User: The target is a DUF222 domain-containing protein from the Terrabacteria group: MTDEHRTPRPEDDAARLGLVVVGEAAALQSGDEAALDASEQNIRDTIDELVDEPLTPRQEEVVERLAAAGGTLTAGLSGALAAQSGRSVDDVLEGAARSVVWQQRLADEREDAGTQQRDPQNENGHDEG

The starting binder is an antibody Fv: VH: QVQLVQSGAEVKKPGASVKVSCKAFGYTFTDHFLHWVRQAPGQGLEWVGWIRPKNGETRYAQKFQGRVTMTRDTSISTAYMELSRLRSDDTAVYYCARQSNSLFRPFPSWGQGTMVTVSS VL: DIQMTQSPSSVSASVGDRVTIACQASQYILELLNWYQQRPGKAPQLLIYAADDLQSGVPSRFSGSGSGTDFTLTINSLQPEDFATYYCQQTVFYPFTFGGGTKLEIK

This is the structural model for those sequences.
């Protein structure tokens, strides 16, 4: 369900930032310099989207470096996990992206429920949360 | 209830400029990014850029850098896209579209489109 | 830029048929994929977001699936009003790129 009129929530912002980091990791794993350049431009674009007042050049640099550092760590850890588990790096990165989105989906479920309009026939074991 | 109403069709000569308007109804204009997307006859959809109405910030596709200017007037909930130095391959329908604030950022609301024809 | 490749570019089908349209991303986009329907002479309309979530008011004969790079739109029991062009769109990073479109023609 899409709420066309809702204001952004912190969980939405966190998910966007997390996906930027995963995107940087994917670009690093590709070895493609053009993909990395594009990913780093997307870091800047996402900062511009989320921050509605100008940052100083120093503040912008710090935020960009933090996102890039997160991407580097994620790429390295994903590569190591893929090697250990026999999974592809893409599969590992998909898992990372899902964990980033998980907090946003929990917030959506709480708001959509508003109350408990849950039909009993939709039981996947015991989910209270 | 959300509605985006665009200005009428324009016919221009190469080298001229065109300015298309998009008036928003049924939502808080300053709470959502507004995108411009164009479609040449018989072709697909091409993203032009976005404007943040709250403060006027813009982002343009590289192809349009230097030729497009997006502005808005928050007092009348209206956005504008101006494209300069027109050439025949700029002939297209130009749409404005509202971005959802969800993580998935779909465009749930579109204007009716403005046909811009560039002919000598 | 993330390239979005749709196939087929066009398809002819009869009312009642099941039609499947494919969309492939040039890199991993998770589930940040949306589908739009554009009837002739009209603006696009949001059909599906998040790969498989139906927009409000969209008939249940439409469904989406996929994640990562390979996505599909399925129309079960095709109706005459489904004559349109369908576009996928990724919204991971700007520019938000669209697929080239799939034109569905009713026989």
């Amino acid at each position: 369900m899409t709420d066309e009129h809702r204001t952004p929530r912190p969980e939405d912002d966190a998910a966007r930032l997390g996906l930027v980091v995963v995107g940087e990791a994917a670009a690093l794993q590709s070895g493609d310099e053009a993909a990395l350049d594009a990913s780093e431009q997307n870091i800047r674009d996402t900062i511009d989207e989320l921050v509605d007042e100008p940052l100083t050049p120093r503040q912008e640099e710090v935020v960009e470096r933090l996102a890039a550092a997160g991407g580097t760590l994620t790429a390295g850890l994903s590569g190591a996990l893929a090697a250990q588990s026999g999974r592809s790096v893409d599969d590992v990165l998909e898992g990372a992206a899902r964990s980033v989105v998980w907090q946003q989906r929990l917030a959506d479920e709480r708001e959509d429920a508003g109350t408990q309009q849950r039909d009993p026939q939709n039981e996947n074991g015991h989910d209270e949360g | 209830q959300v509605q985006l109403v665009q200005s009428g069709a324009e016919v221009k000569k190469p080298g001229a400029s065109v300015k298309v308007s998009c008036k928003a109804f049924g939502y808080t204009f300053t709470d959502h990014f507004l995108h411009w997307v164009r479609q040449a006859p018989g072709q697909g959809l091409e993203w032009v850029g976005w404007i943040r109405p709250k403060n006027g910030e813009t982002r343009y596709a590289q192809k349009f850098q230097g030729r497009v200017t997006m502005t808005r007037d928050t007092s009348i909930s209206t956005a504008y896209m101006e494209l300069s130095r027109l050439r025949s391959d700029d002939t297209a329908v130009y749409y404005c579209a509202r971005q959802s604030n969800s993580l998935f950022r779909p465009f749930p609301s579109w204007g009716q489109g403005t046909m811009v024809t560039v002919s000598s | 830029d993330i390239q979005m490749t749709q196939s087929p570019s066009s398809v002819s089908a009869s009312v009642g048929d099941r039609v499947t349209i494919a969309c492939q991303a040039s890199q991993y986009i998770l589930e940040l994929l949306n589908w739009y329907q554009q009837r002739p002479g009209k603006a696009p309309q949001l059909l599906i977001y998040a790969a498989d979530d139906l927009q409000s008011g969209v008939p249940s004969r439409f469904s989406g699936s996929g994640s990562g790079t390979d996505f599909t739109l399925t129309i079960n029991s095709l109706q005459p009003e489904d004559f349109a062009t369908y576009y996928c769109q990724q919204t991971v990073f700007y520019p938000f790129t669209f697929g080239g479109g799939t034109k569905l023609e009713i026989k």

Where does it sit?

Reply: It spans the target's N-terminal loop around E4 to P8, an acidic stretch from D45 to D52, and a largely hydrophobic helical surface around L19, V20, A97 and V101, with R16 alongside. All structures and binding effects here are computed, not measured in a laboratory. Binder residues are marked heavy or light, and unmarked ones belong to the target. Numbering runs sequentially along each chain rather than following an antibody scheme.

User: Is heavy E57K + light V92Y something I'd regret ordering, binding-wise?

Reply: No, predicted binding improves greatly, and this becomes the working design. Heavy E57 only grazes the similarly charged D48, whereas lysine forms a salt bridge with it. Light V92 has no steady contact, while tyrosine rests against L19 and hydrogen-bonds to R16 through its backbone. Both charge matching and added packing plausibly help, but this round cannot separate them.

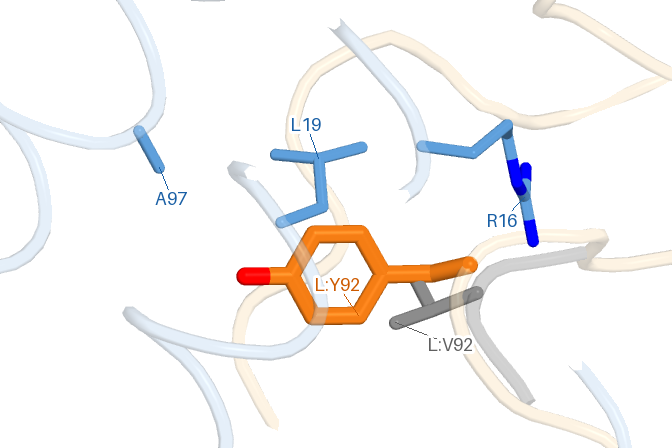
Light V92Y near target R16, L19 and A97, with the old side chain gray, the new one orange and target residues blue. The close-ups each come from a single predicted structure, whose polar contacts are dashed; the text counts only contacts that most of the models share.

User: True or false: light Y92F makes the antibody a weaker binder.

Reply: False, it is predicted to become a much stronger one, so the substitution is kept. Phenylalanine retains the L19 and R16 contacts, extends to V20 and G23, and adds a hydrogen bond from its backbone to N42. Only a hydroxyl is removed, which suggests that this hydrophobic patch prefers a wholly nonpolar ring.

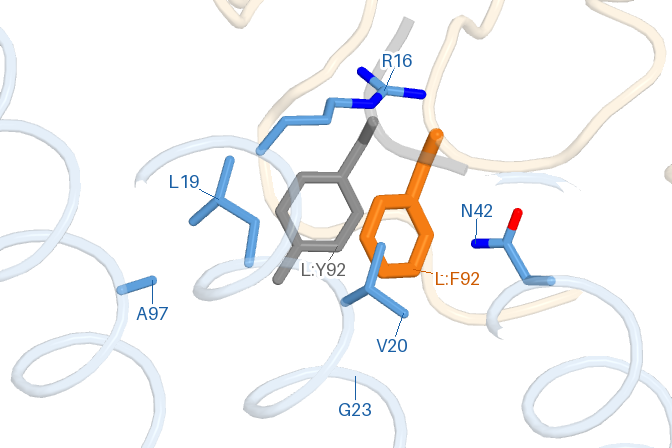
Light Y92F among target R16, L19, V20, G23 and N42.

User: How would binding shift with heavy D31M + heavy K54R?

Reply: It is not expected to shift, and neither is kept. At heavy 31, methionine lies against T7 and P8 as aspartate does, but loses the hydrogen bond to T7. At heavy 54, arginine simply reproduces lysine's salt bridge with D52.

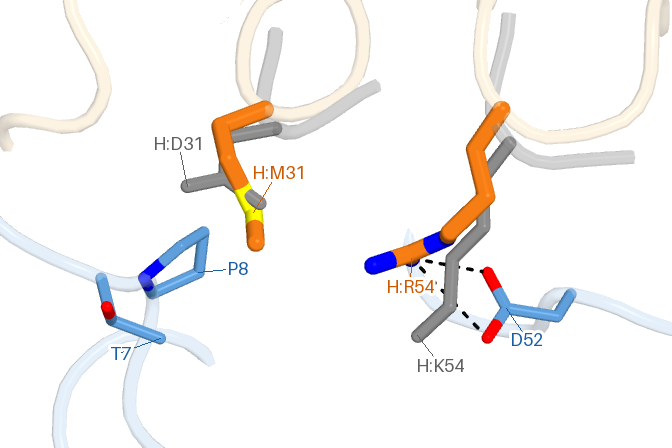
Heavy D31M + heavy K54R with target T7, P8 and D52.

User: Rate heavy R52K: helps, hurts, or neutral?

Reply: Neutral in the prediction, so arginine stays. Lysine keeps the salt bridge to D52 and the hydrogen bond to the E49 backbone, dropping the one to the V51 backbone. Either positive side chain seems adequate beside this acidic stretch.

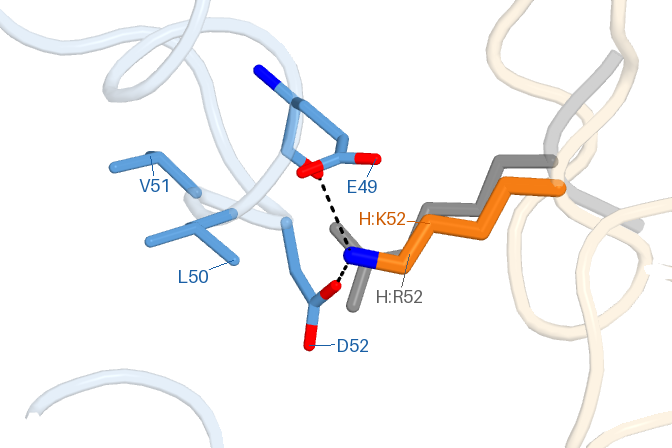
Heavy R52K beside target E49, V51 and D52.

User: Is binding lower or higher after heavy L103R + light L30F?

Reply: Higher, as modelled, and both join the working design. Heavy L103 touches A15, L19 and Q104; arginine instead lies along R16 and V101 and hydrogen-bonds to Q104. Light L30 reaches only L19, while phenylalanine also covers V22, G23 and A97. The broader nonpolar coverage, the new hydrogen bond or both could account for the gain.

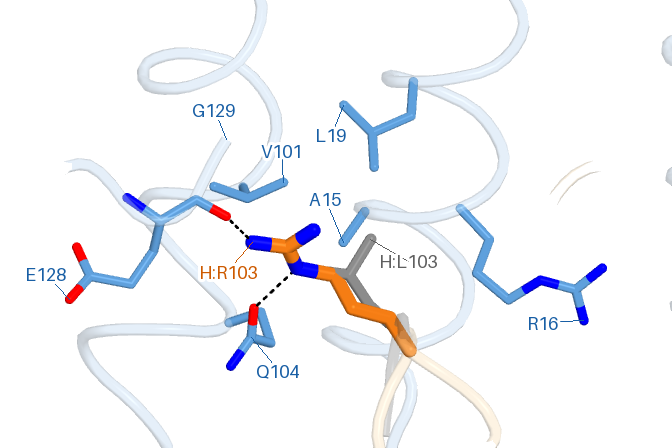
Heavy L103R amid target A15, R16, L19, V101 and Q104.

User: Would I regret ordering heavy R103N + heavy R105Q?

Reply: Probably; predicted binding gets worse, so both arginines stay. Asparagine at heavy 103 still hydrogen-bonds to Q104 but leaves R16 and V101 for L19. Glutamine at heavy 105 relieves the like-charge encounter with R16, yet reduces the E49 salt bridge to a hydrogen bond. Losing that charge pair may matter, though neither substitution is tested alone.

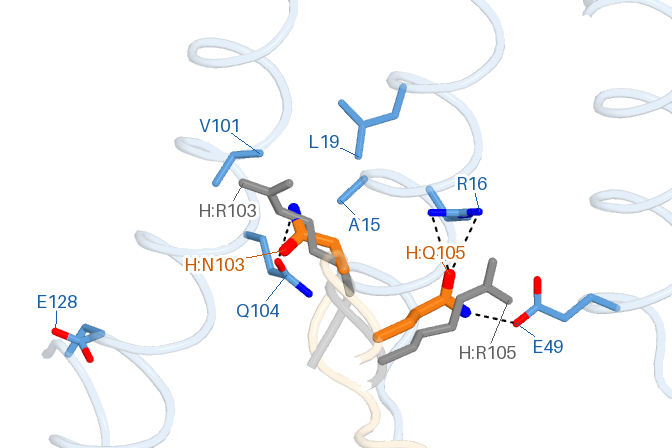
Heavy R103N + heavy R105Q with target R16, L19, E49, V101 and Q104.

User: True or false: heavy S100R weakens binding.

Reply: True, computed binding weakens, and the substitution is dropped. Serine only brushes E4. With arginine, the antibody adopts a different pose, where the new side chain pairs with D108, E111 and D112 but also approaches the positive R9. The bulky residue may not fit the original arrangement, and the new salt bridges apparently do not compensate.

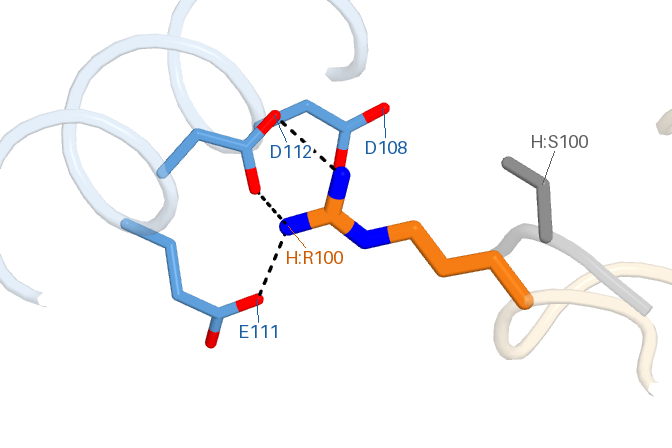
Heavy S100R near target D108, E111 and D112, with the old binder laid onto the new pose.

User: What would heavy G26Y + light F30L do to binding?

Reply: The prediction stays about level, and the working design stands. Heavy G26 scarcely reaches H5, and tyrosine finds no lasting partner. Leucine at light 30 keeps L19 but gives up V22, G23 and A97. That hints that the ring is dispensable, although the accompanying substitution could mask a cost.

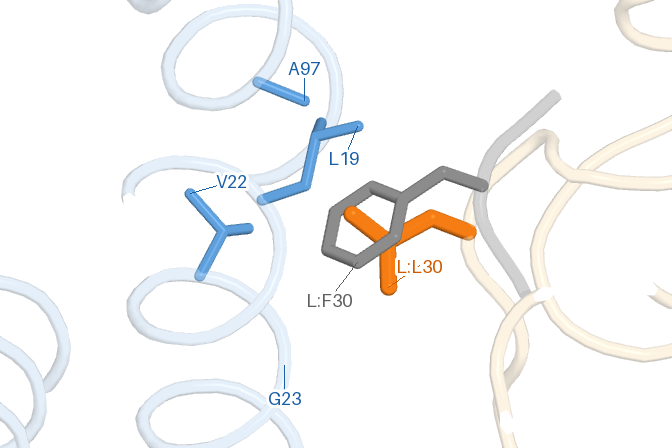
Light F30L against target L19, V22, G23 and A97.

User: Does heavy G26R help, hurt, or do neither?

Reply: Neither, by prediction, so glycine remains. Both residues make only glancing contact with H5, so this position appears too peripheral to contribute much.

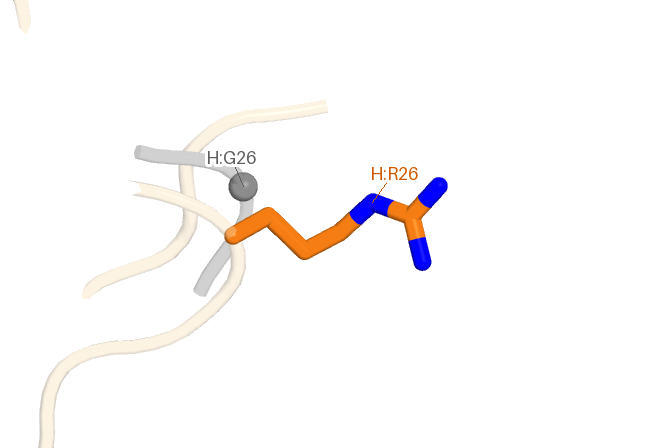
Heavy G26R, with no target residue close enough to be drawn.

User: Does binding end up lower or higher with heavy R105E + light Q55R?

Reply: Lower, as computed, and the pair is set aside. Glutamate at heavy 105 gains a salt bridge to R16 but puts negative charge beside E49, arginine's partner. At light 55, a hydrogen bond to E4 becomes a salt bridge. Together with the earlier glutamine variant, this suggests that pairing with E49 matters more than accommodating R16, though both rounds include a second substitution.

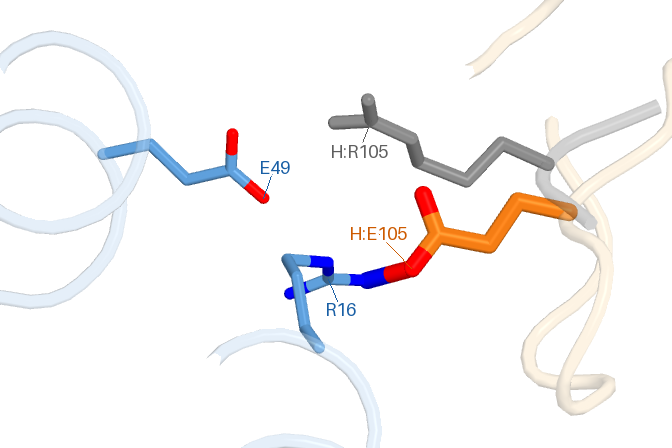
Heavy R105E with target R16 and E49.

User: Is heavy F33S + heavy R52K an order I'd regret?

Reply: Not really; predicted binding is essentially unchanged, and neither is carried forward. Serine loses the contact that heavy F33 makes with E49. Heavy R52 by now only skims E49 and D52, whereas lysine forms a salt bridge with D52 and hydrogen-bonds to the E49 and V51 backbones. The gains and losses may cancel.

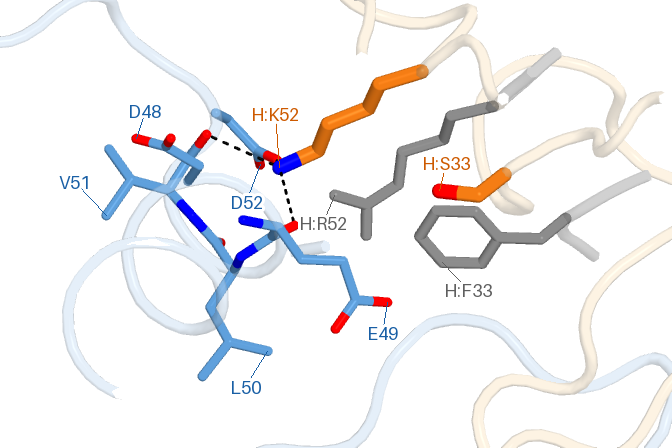
Heavy F33S + heavy R52K along target D48 to D52.

User: True or false: light F92Y + light F93V gives a weaker binder.

Reply: True, it is modelled as weaker, so both phenylalanines stay. Tyrosine at light 92 loses the close fit against L19 and V20 and the backbone hydrogen bond to N42. Valine at light 93 keeps N42 but no longer reaches A38. The earlier direct comparison at light 92 makes the hydroxyl a likely cause, though valine may contribute.

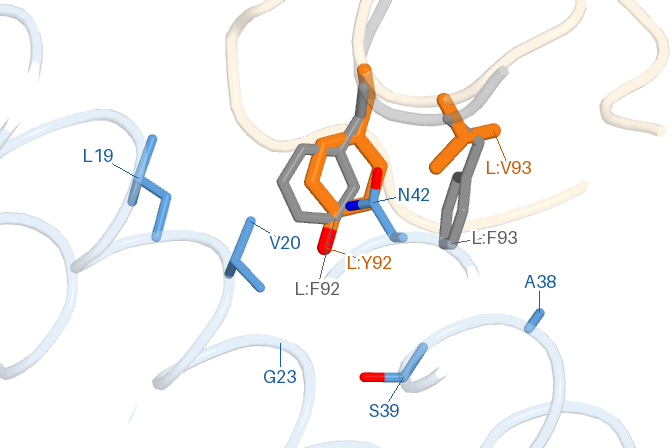
Light F92Y + light F93V near target L19, V20, A38 and N42.

User: How would binding respond to heavy S102T + light F92V?

Reply: It is expected to weaken sharply, and neither is kept. Threonine at heavy 102 settles against R6, which serine hardly reaches. Valine at light 92 preserves the backbone hydrogen bond to N42 but loses L19 and V20. It is probably too short for the patch, although its effect is not isolated here.

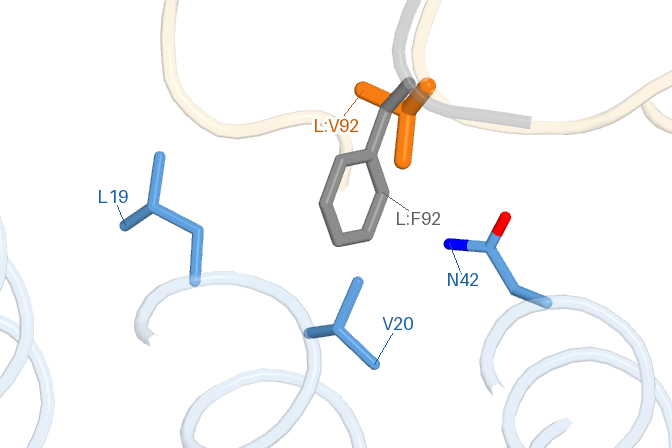
Light F92V facing target L19, V20 and N42.

User: How do you rate light E31T + light F92K: helpful, harmful, or neutral?

Reply: Very harmful to predicted binding, so the working design holds. Light E31 has only fleeting contact with E128 and G129, and threonine has no stable partner. Lysine at light 92 loses the L19 and V20 packing and the N42 hydrogen bond. Replacing a ring with a charge on a hydrophobic surface looks like the larger problem.

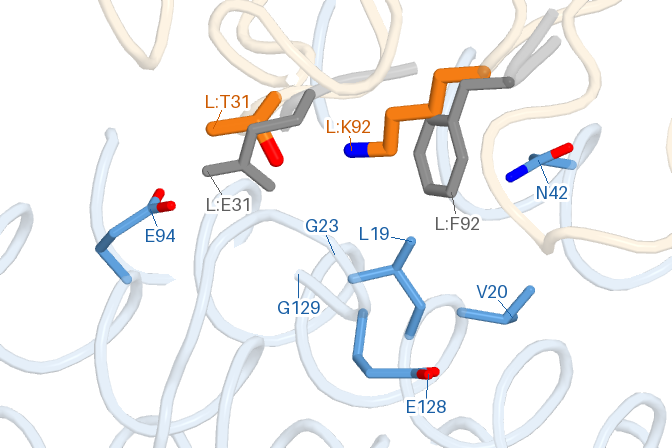
Light E31T + light F92K with target L19, V20, N42, E128 and G129.

User: Is binding lower or higher after heavy S102R + heavy F104Y?

Reply: Neither; it is computed to be about the same, and the pair is not adopted. Unlike serine, arginine at heavy 102 forms salt bridges with D3, D108 and D112, though it sits near the positive R6. Tyrosine at heavy 104 reaches L19 and V101, where phenylalanine makes no steady contact. Meanwhile, heavy R103 loses V101 and Q104, and light F30 loses L19, possibly offsetting the gains.

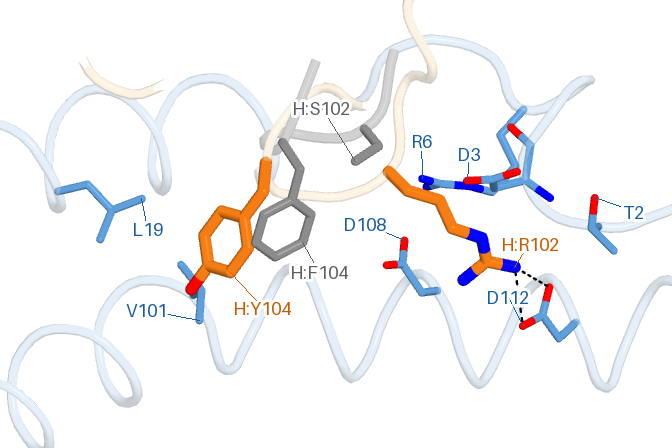
Heavy S102R + heavy F104Y among target D3, R6, L19, V101, D108 and D112.

User: Would ordering heavy F33H + heavy R103H cost me any binding?

Reply: Not really; predicted binding hardly moves, and the working design is unchanged. Histidine at heavy 33 leans on E49 as phenylalanine does. At heavy 103, it keeps R16 and V101, trades the Q104 hydrogen bond for packing, and adds A15 and a backbone hydrogen bond to R16. Arginine therefore seems replaceable there.

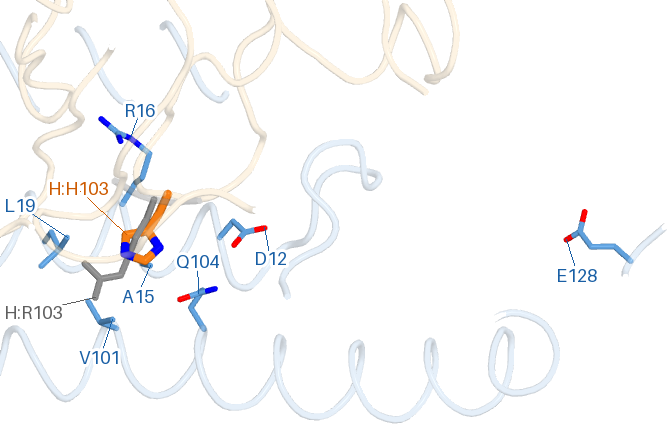
Heavy R103H beside target A15, R16, V101 and Q104.

User: True or false: light E31D makes binding weaker.

Reply: False; modelled binding barely shifts, and glutamate stays. The shorter aspartate keeps the charge and loses only marginal contact with E128 and G129, which probably contributes little.

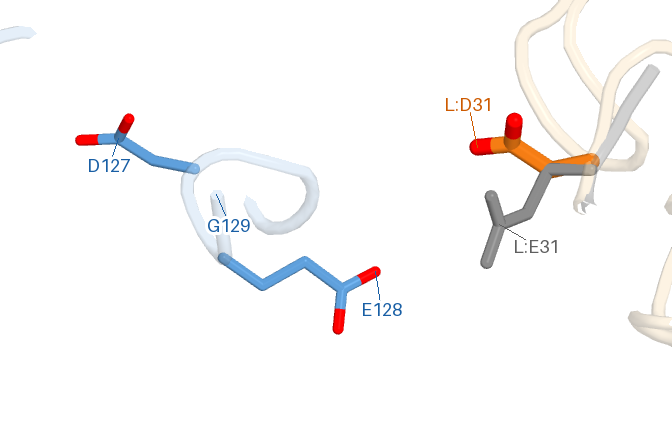
Light E31D near target D127, E128 and G129.

User: Which design ranks best overall?

Reply: The one carrying heavy E57K + heavy L103R + light L30F + light V92F. It is predicted to bind far better than the start, with a confidently modelled interface.

Its sequence is: VH: QVQLVQSGAEVKKPGASVKVSCKAFGYTFTDHFLHWVRQAPGQGLEWVGWIRPKNGKTRYAQKFQGRVTMTRDTSISTAYMELSRLRSDDTAVYYCARQSNSRFRPFPSWGQGTMVTVSS VL: DIQMTQSPSSVSASVGDRVTIACQASQYIFELLNWYQQRPGKAPQLLIYAADDLQSGVPSRFSGSGSGTDFTLTINSLQPEDFATYYCQQTFFYPFTFGGGTKLEIK

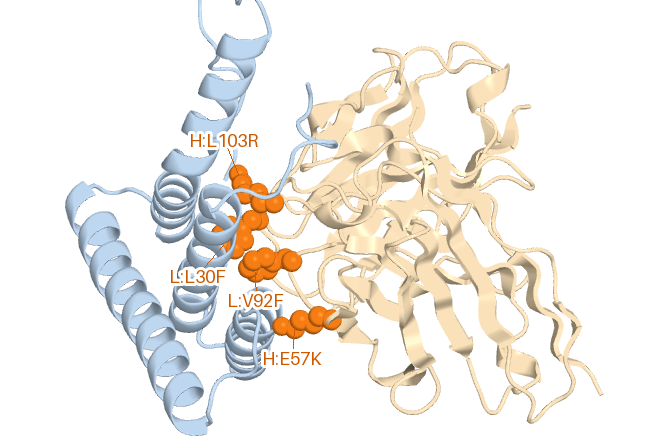
The whole final complex, with the target pale blue, the binder pale orange and side chains that differ from the start as orange spheres.

User: What does this target want from a binder?

Reply: The predictions most clearly favor phenylalanine at light 92, against L19 and V20. Along the acidic stretch they favor positive side chains, with heavy K57 at D48 and heavy R105 at E49, though that evidence comes from paired substitutions. Heavy R59 and light Y94 also hold this stretch but are never varied. Arginine or histidine suits heavy 103 near V101 and Q104, and a hydrophobic residue suits light 30 beside L19. Heavy 26 and light 31 seem to offer little leverage.

The predictions disfavor designs with a small, hydroxyl-bearing or charged residue at light 92, those that give up the positive charge at heavy 105, and arginine in place of the small serine at heavy 100.